Interviewer: What chemical problem does this site pose?

Designer: The target, a bacterial YafQ family toxin of a type II toxin-antitoxin system, mixes positively charged side chains with oily ones. A nanobody has to cover that surface without stranding charges away from water. All structures and binding effects here are computed and would need experimental confirmation.

Interviewer: The target sequence is: MRKVSRTTQFKKDVKRIQKRGKRFDTFKSIIIQLAKGEKLSERFRDHALVGEYKGSRECHIEPDWLLIYELTDDEIVLVRTGSHADLFK

The starting nanobody, numbered sequentially along its chain, is: EVQLVESGGGVVQPGRSLRLSCAASGFNLSDYDMHWVRQAPGKGLEWIGNIRMGGSTKYNPSLKSLVTISRDDSTNTLYLQMNSLRAEDTAIYYCARSDIFSDDLDYWGKGTLVTVSS

The two are predicted to dock like this:
Amino acid sequence: MRKVSRTTQFKKDVKRIQKRGKRFDTFKSIIIQLAKGEKLSERFRDHALVGEYKGSRECHIEPDWLLIYELTDDEIVLVRTGSHADLFK
Amino acid sequence: EVQLVESGGGVVQPGRSLRLSCAASGFNLSDYDMHWVRQAPGKGLEWIGNIRMGGSTKYNPSLKSLVTISRDDSTNTLYLQMNSLRAEDTAIYYCARSDIFSDDLDYWGKGTLVTVSS
Repeated sequence: MRKVSRTTQFKKDVKRIQKRGKRFDTFKSIIIQLAKGEKLSERFRDHALVGEYKGSRECHIEPDWLLIYELTDDEIVLVRTGSHADLFK
Repeated sequence: EVQLVESGGGVVQPGRSLRLSCAASGFNLSDYDMHWVRQAPGKGLEWIGNIRMGGSTKYNPSLKSLVTISRDDSTNTLYLQMNSLRAEDTAIYYCARSDIFSDDLDYWGKGTLVTVSS
């Protein structure tokens, strides 16, 4: 089972999403699956990022709710979460 | 509904070892980060360490060689092993929970008292 770490920006992102009243059940399930090394359902559209984001992955908790994370040898780093507007504005 | 109950405290002689338990109910320990925190008489809270979802542990550097945190998912129980106890280890010991999204401790046990008699 992989270690789970969080960046400072991820913690801020979570607080923002919580204030919007979002439910975190699906998000927690995704993190548990990733920590166990399980493949996510195709509906989460999990994929590696390329170019300037090489080394990161992205999945869709909801159509406009993204998780950006990195995988290392034995660790998952939760980098960012939020809507497209939150992350790319 | 969410409860944390510490046990295993008591009076121990210096130099001895002690294992504390924290029985959890209302949630699965393996889905959360679990922490041990202590408070010596007249002092503030001191973080001892945690065990994260995924099983990794991290310790207060000043206590790292003296403590070990583990859990048993089948019994939903968190443990703190303390070795080479000294009078300065006298404290109320708490277990506490945080989720994987934040470092905020949302549920605490009532604590168990450990007294190391000199």

What do the binder replacements D31N in CDR1 and F101W in CDR3 do?

Designer: Predicted binding is about the same. Neither design settles into a reliable pose, so there are no contacts to compare, and the start remains the current lead.

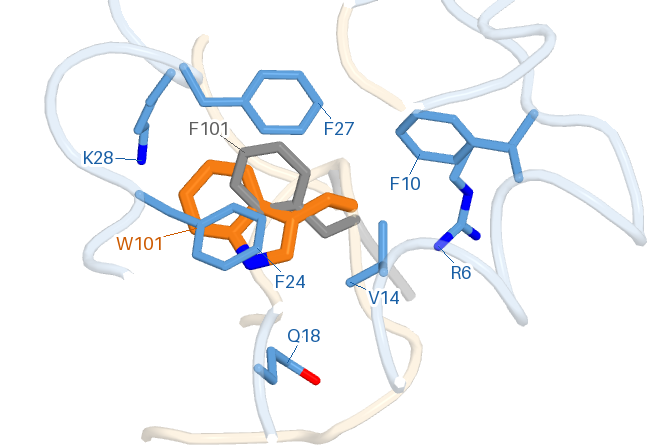
F101W near target F10, V14 and F27, with the old side chain gray, the new orange and target residues blue. Dashes in these pictures mark polar contacts in a single prediction; the text goes by what most predictions agree on, which may be fewer bonds.

Interviewer: What about D33F in CDR1 with I100V in CDR3?

Designer: Predicted binding is far stronger, making this the current lead. A defined pose appears: binder F33 rests against target R6, while binder V100 touches target I31 and makes a backbone hydrogen bond to R6. The two replacements share the credit.

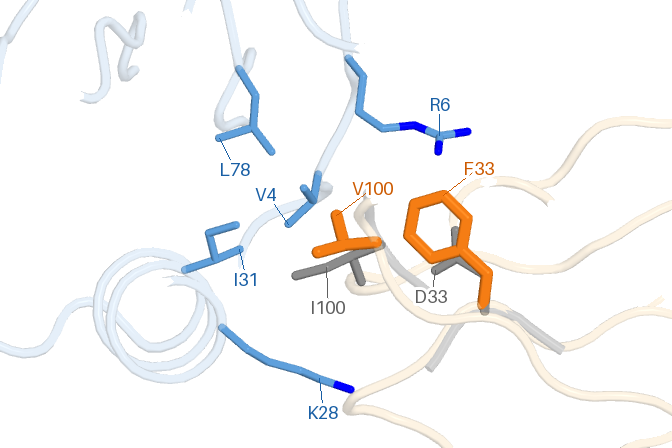
D33F and I100V near target R6 and I31.

Interviewer: And V100E on that background?

Designer: It is a far poorer predicted binder, with no reliable pose. Valine sits against target I31, where burying a charge is probably costly.

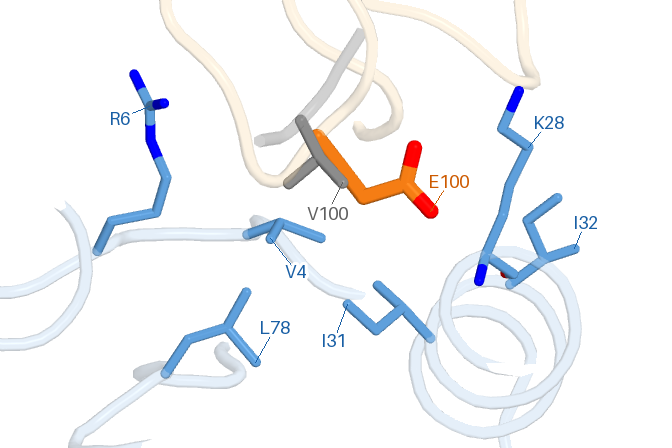
V100E near target R6 and I31.

Interviewer: How does S102D fare in CDR3?

Designer: Predicted binding is essentially unchanged, so serine stays. Serine only grazes target R6, whereas aspartate makes a backbone hydrogen bond to it and a hydrogen bond to target Q18. Contacts around target K28 also rearrange, with no net benefit.

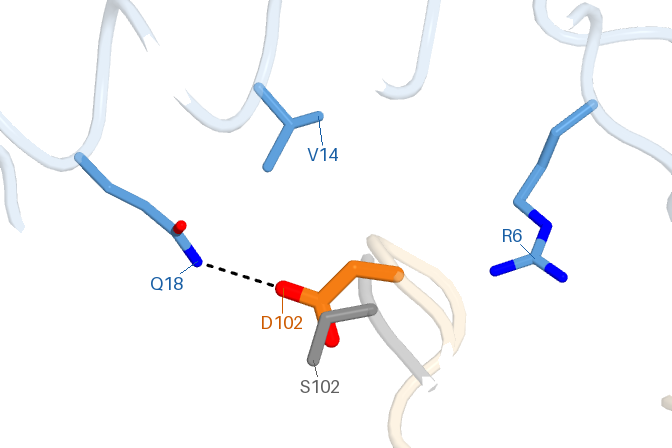
S102D near target R6 and Q18.

Interviewer: What does G54M do in CDR2?

Designer: Predicted binding is much weaker, and the pose becomes uncertain. Glycine skims target M1, R2 and K3, perhaps leaving little room for a side chain.

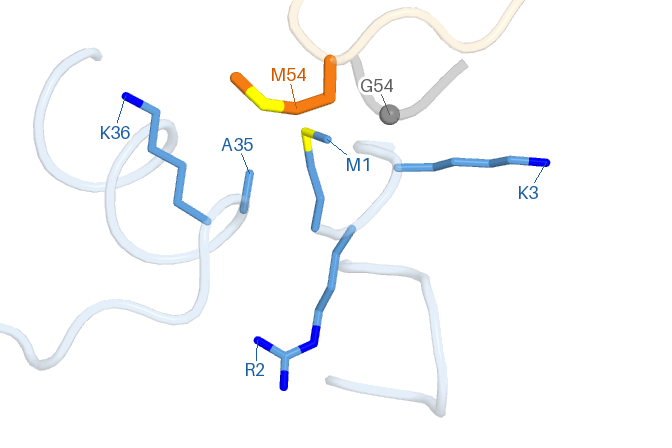
G54M near target M1, R2 and K3.

Interviewer: And V100L?

Designer: This mutant is a much poorer predicted binder. Leucine keeps the backbone bond to target R6 and the contact with I31, so the contacts don't explain it. Valine's compact shape may simply fit better.

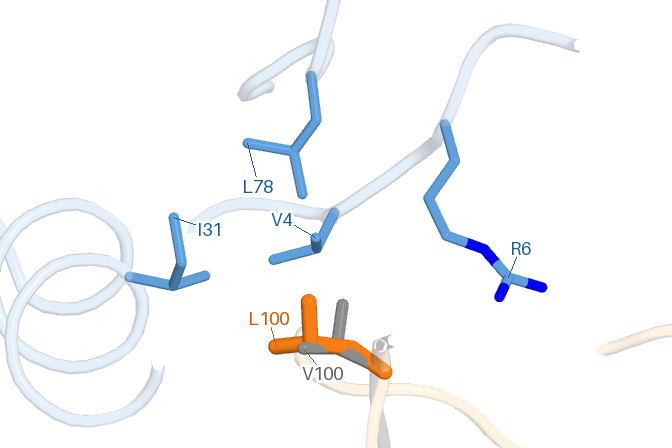
V100L near target V4, R6 and I31.

Interviewer: What about D31W with D103Y?

Designer: Predicted binding is far weaker, without a dependable pose. In the current lead, D31 lies against target I32, and D103 in CDR3 forms a salt bridge with target R6. Losing that bridge could matter, but either replacement may be responsible.

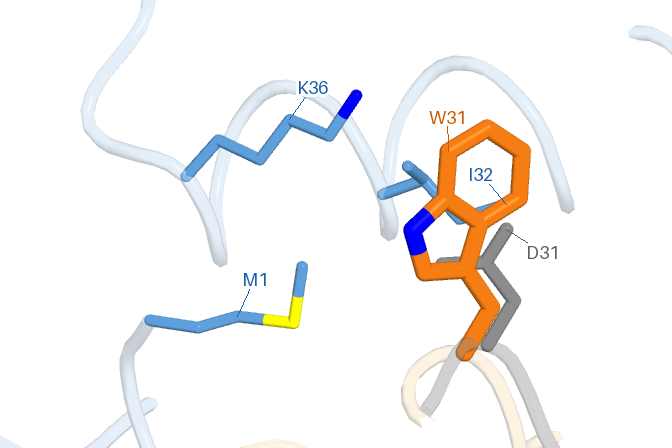
D31W near target M1, I32 and K36.

Interviewer: How does F101Y compare?

Designer: It is a poorer predicted binder. Phenylalanine nestles among target V14, F24, F27, K28 and I31. Tyrosine trades I31 for target F10, while binder M53 and V100 lose their backbone bonds. Its hydroxyl may suit this largely oily pocket poorly, shifting the loops.

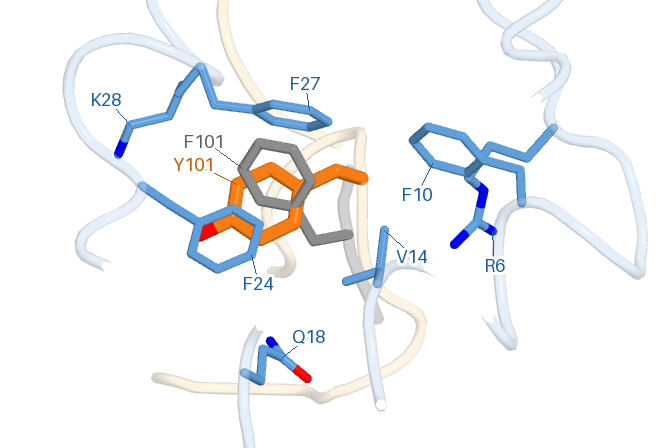
F101Y near target F10, V14, F24 and F27.

Interviewer: And M53D in CDR2?

Designer: Predicted binding is much weaker, and no trustworthy pose remains. Methionine covers target V4 and I32 and pairs backbone to backbone with V4. A short, charged aspartate probably cannot replace that nonpolar cover.

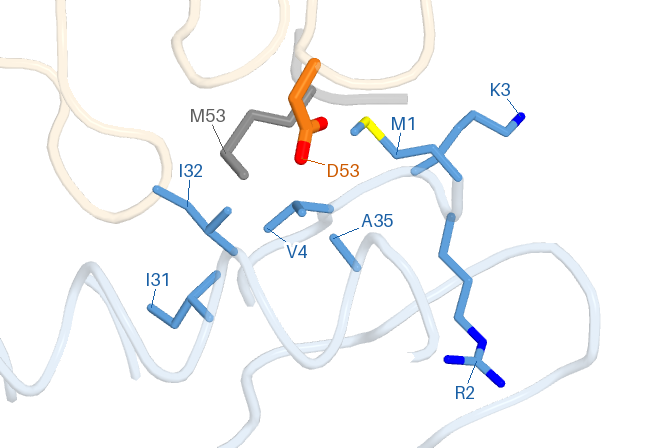
M53D near target V4 and I32.

Interviewer: What happens with F33Y?

Designer: That gives a far poorer predicted binder. Packing against target R6 gives way to a hydrogen bond with the target V4 backbone, and binder Y32 loses its hydrogen bond to target K28. Satisfying the hydroxyl may pull the ring out of place.

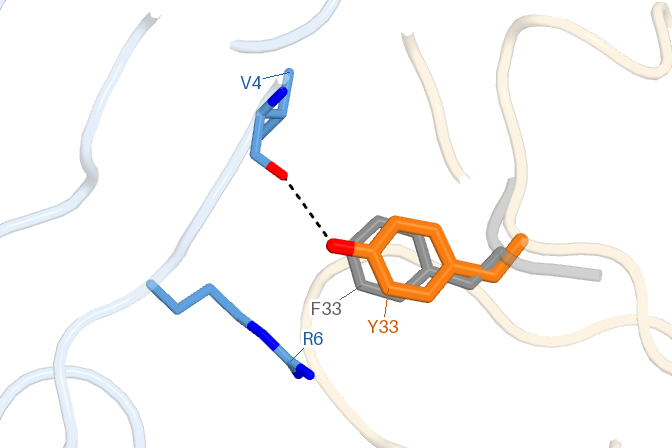
F33Y near target V4 and R6.

Interviewer: And G54D?

Designer: Predicted binding is weaker. Aspartate presses against target K3, which glycine only brushes, but binder M53 loses its packing and backbone bond with target V4. As with methionine at 54, a side chain seems to disturb the loop's fit.

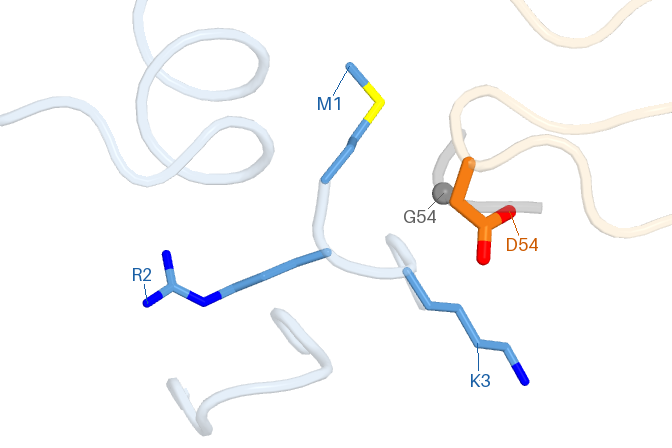
G54D near target M1, R2 and K3.

Interviewer: What about F33W with S56E in CDR2?

Designer: The mutant is a poorer predicted binder. Tryptophan still meets target R6, but glutamate has less contact with target K3 than serine does, and binder M53 loses its backbone bond. Neither replacement can be blamed alone.

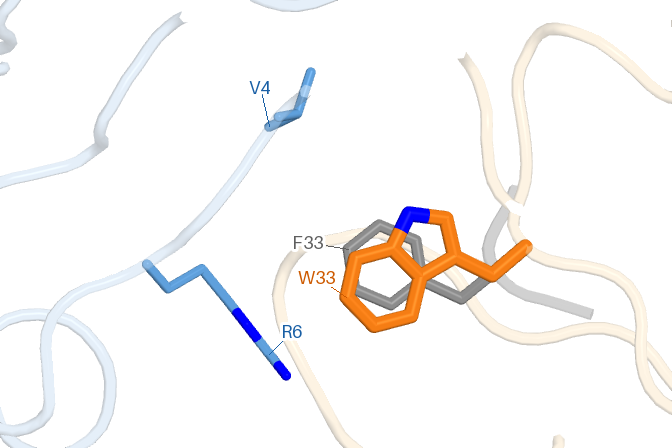
F33W near target V4 and R6.

Interviewer: And S56G?

Designer: Predicted binding is stronger, and this becomes the current lead. Position 56 largely releases target K3, while binder R52 gains a hydrogen bond to target S5 and binder M53 reaches target M1. Glycine may let its neighbours settle more closely.

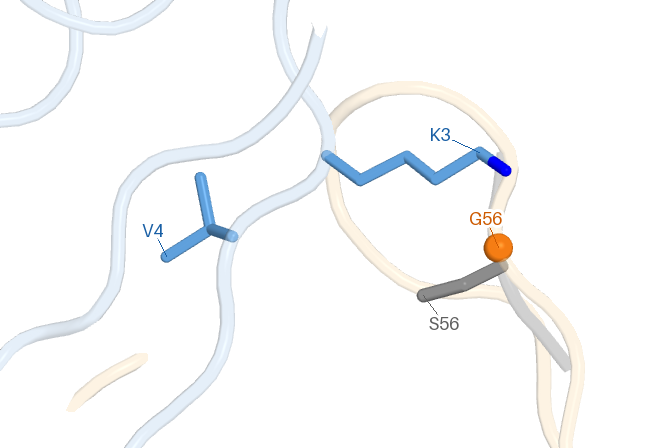
S56G near target K3 and V4.

Interviewer: How does G56S with S102G fare?

Designer: Predicted binding is far weaker, with no reliable pose. In the current lead, S102 makes a backbone hydrogen bond to target R6. Restoring S56 alone recreates the previous lead, which has a defined pose, so S102G is implicated, perhaps by loosening CDR3.

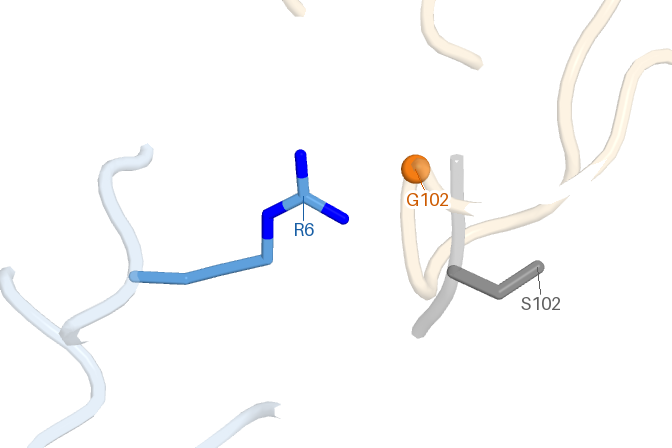
S102G near target R6, laid onto the earlier design's pose.

Interviewer: What does D31Y do?

Designer: It makes a better predicted binder, now the current lead. Tyrosine keeps aspartate's contact with target I32 and backbone bond to K28, adds packing against target M1 and K36, and hydrogen-bonds to K36. A ring with a polar tip seems suited to this mixed surface.

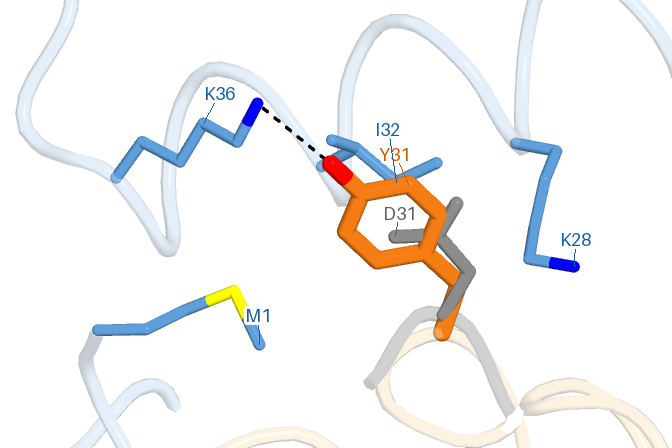
D31Y near target M1, K28, I32 and K36.

Interviewer: And S30Y next door?

Designer: Predicted binding stays about level, so serine is kept. Tyrosine turns a glancing contact with target M1 into packing, apparently to little effect.

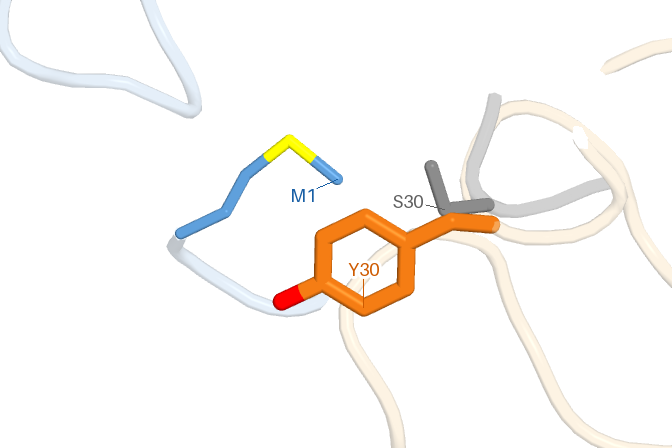
S30Y near target M1.

Interviewer: What about F33R with R52L?

Designer: This is a far poorer predicted binder. Binder R33 brings positive charge beside target R6, where the ring otherwise packs. Leucine touches target K3 but gives up arginine's hydrogen bond to target S5 and salt bridge with E75. CDR3 also loses bonds to target R6 and K11. Both replacements could contribute.

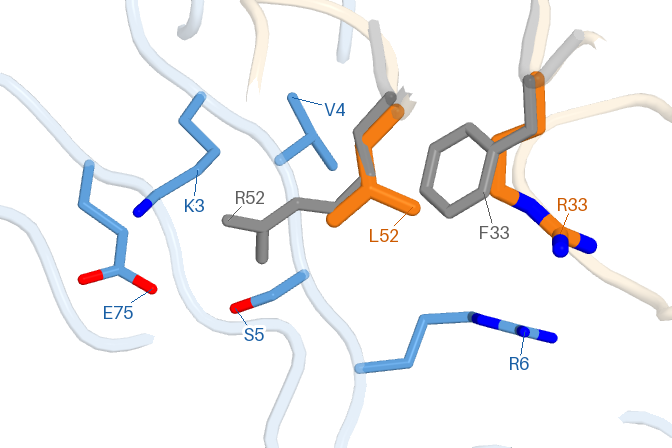
F33R and R52L near target K3, S5, R6 and E75.

Interviewer: And R52K with G56S?

Designer: Predicted binding is weaker. Lysine merely grazes target V4, lacking arginine's bonds to S5 and E75, while serine again leans on target K3. Serine is already the less favored choice at 56, so lysine's share is unclear.

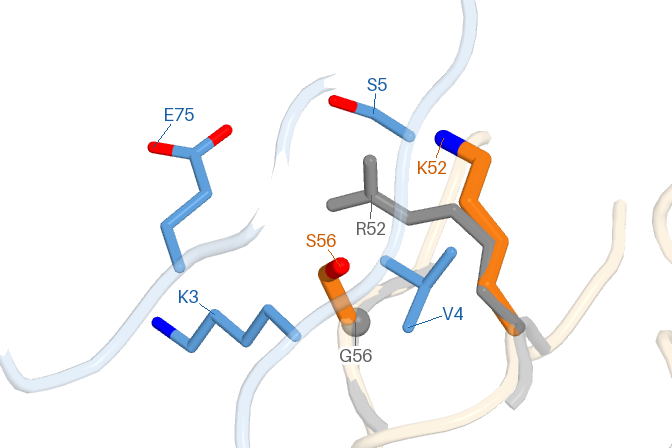
R52K and G56S near target K3, V4, S5 and E75.

Interviewer: Which design comes out best overall?

Designer: The one carrying D31Y, D33F, S56G and I100V, a far better predicted binder than the start, with a confidently modelled interface: EVQLVESGGGVVQPGRSLRLSCAASGFNLSYYFMHWVRQAPGKGLEWIGNIRMGGGTKYNPSLKSLVTISRDDSTNTLYLQMNSLRAEDTAIYYCARSDVFSDDLDYWGKGTLVTVSS

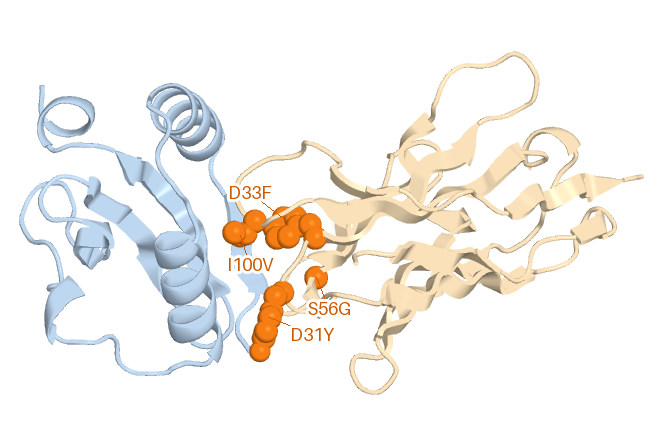
The final complex, with the target pale blue, the binder pale orange and side chains differing from the start as orange spheres.

Interviewer: What does this target want from a binder?

Designer: The predictions favor a closely fitted nonpolar centre: binder F101 in the pocket around target F24 and F27, compact V100 against target I31, M53 over target V4 and I32, and F33 against target R6. Backbone hydrogen bonds to target V4 and R6 accompany that packing.

Around it, they favor binder Y31 reaching target K36, R52 pairing with target E75 and S5, and acidic D103 facing target R6 and K11. Glycine is preferred at binder positions 54 and 56, but not at 102. They argue against hydroxyls on the rings at 33 and 101, acids at 53 and 100, and leucine at 100.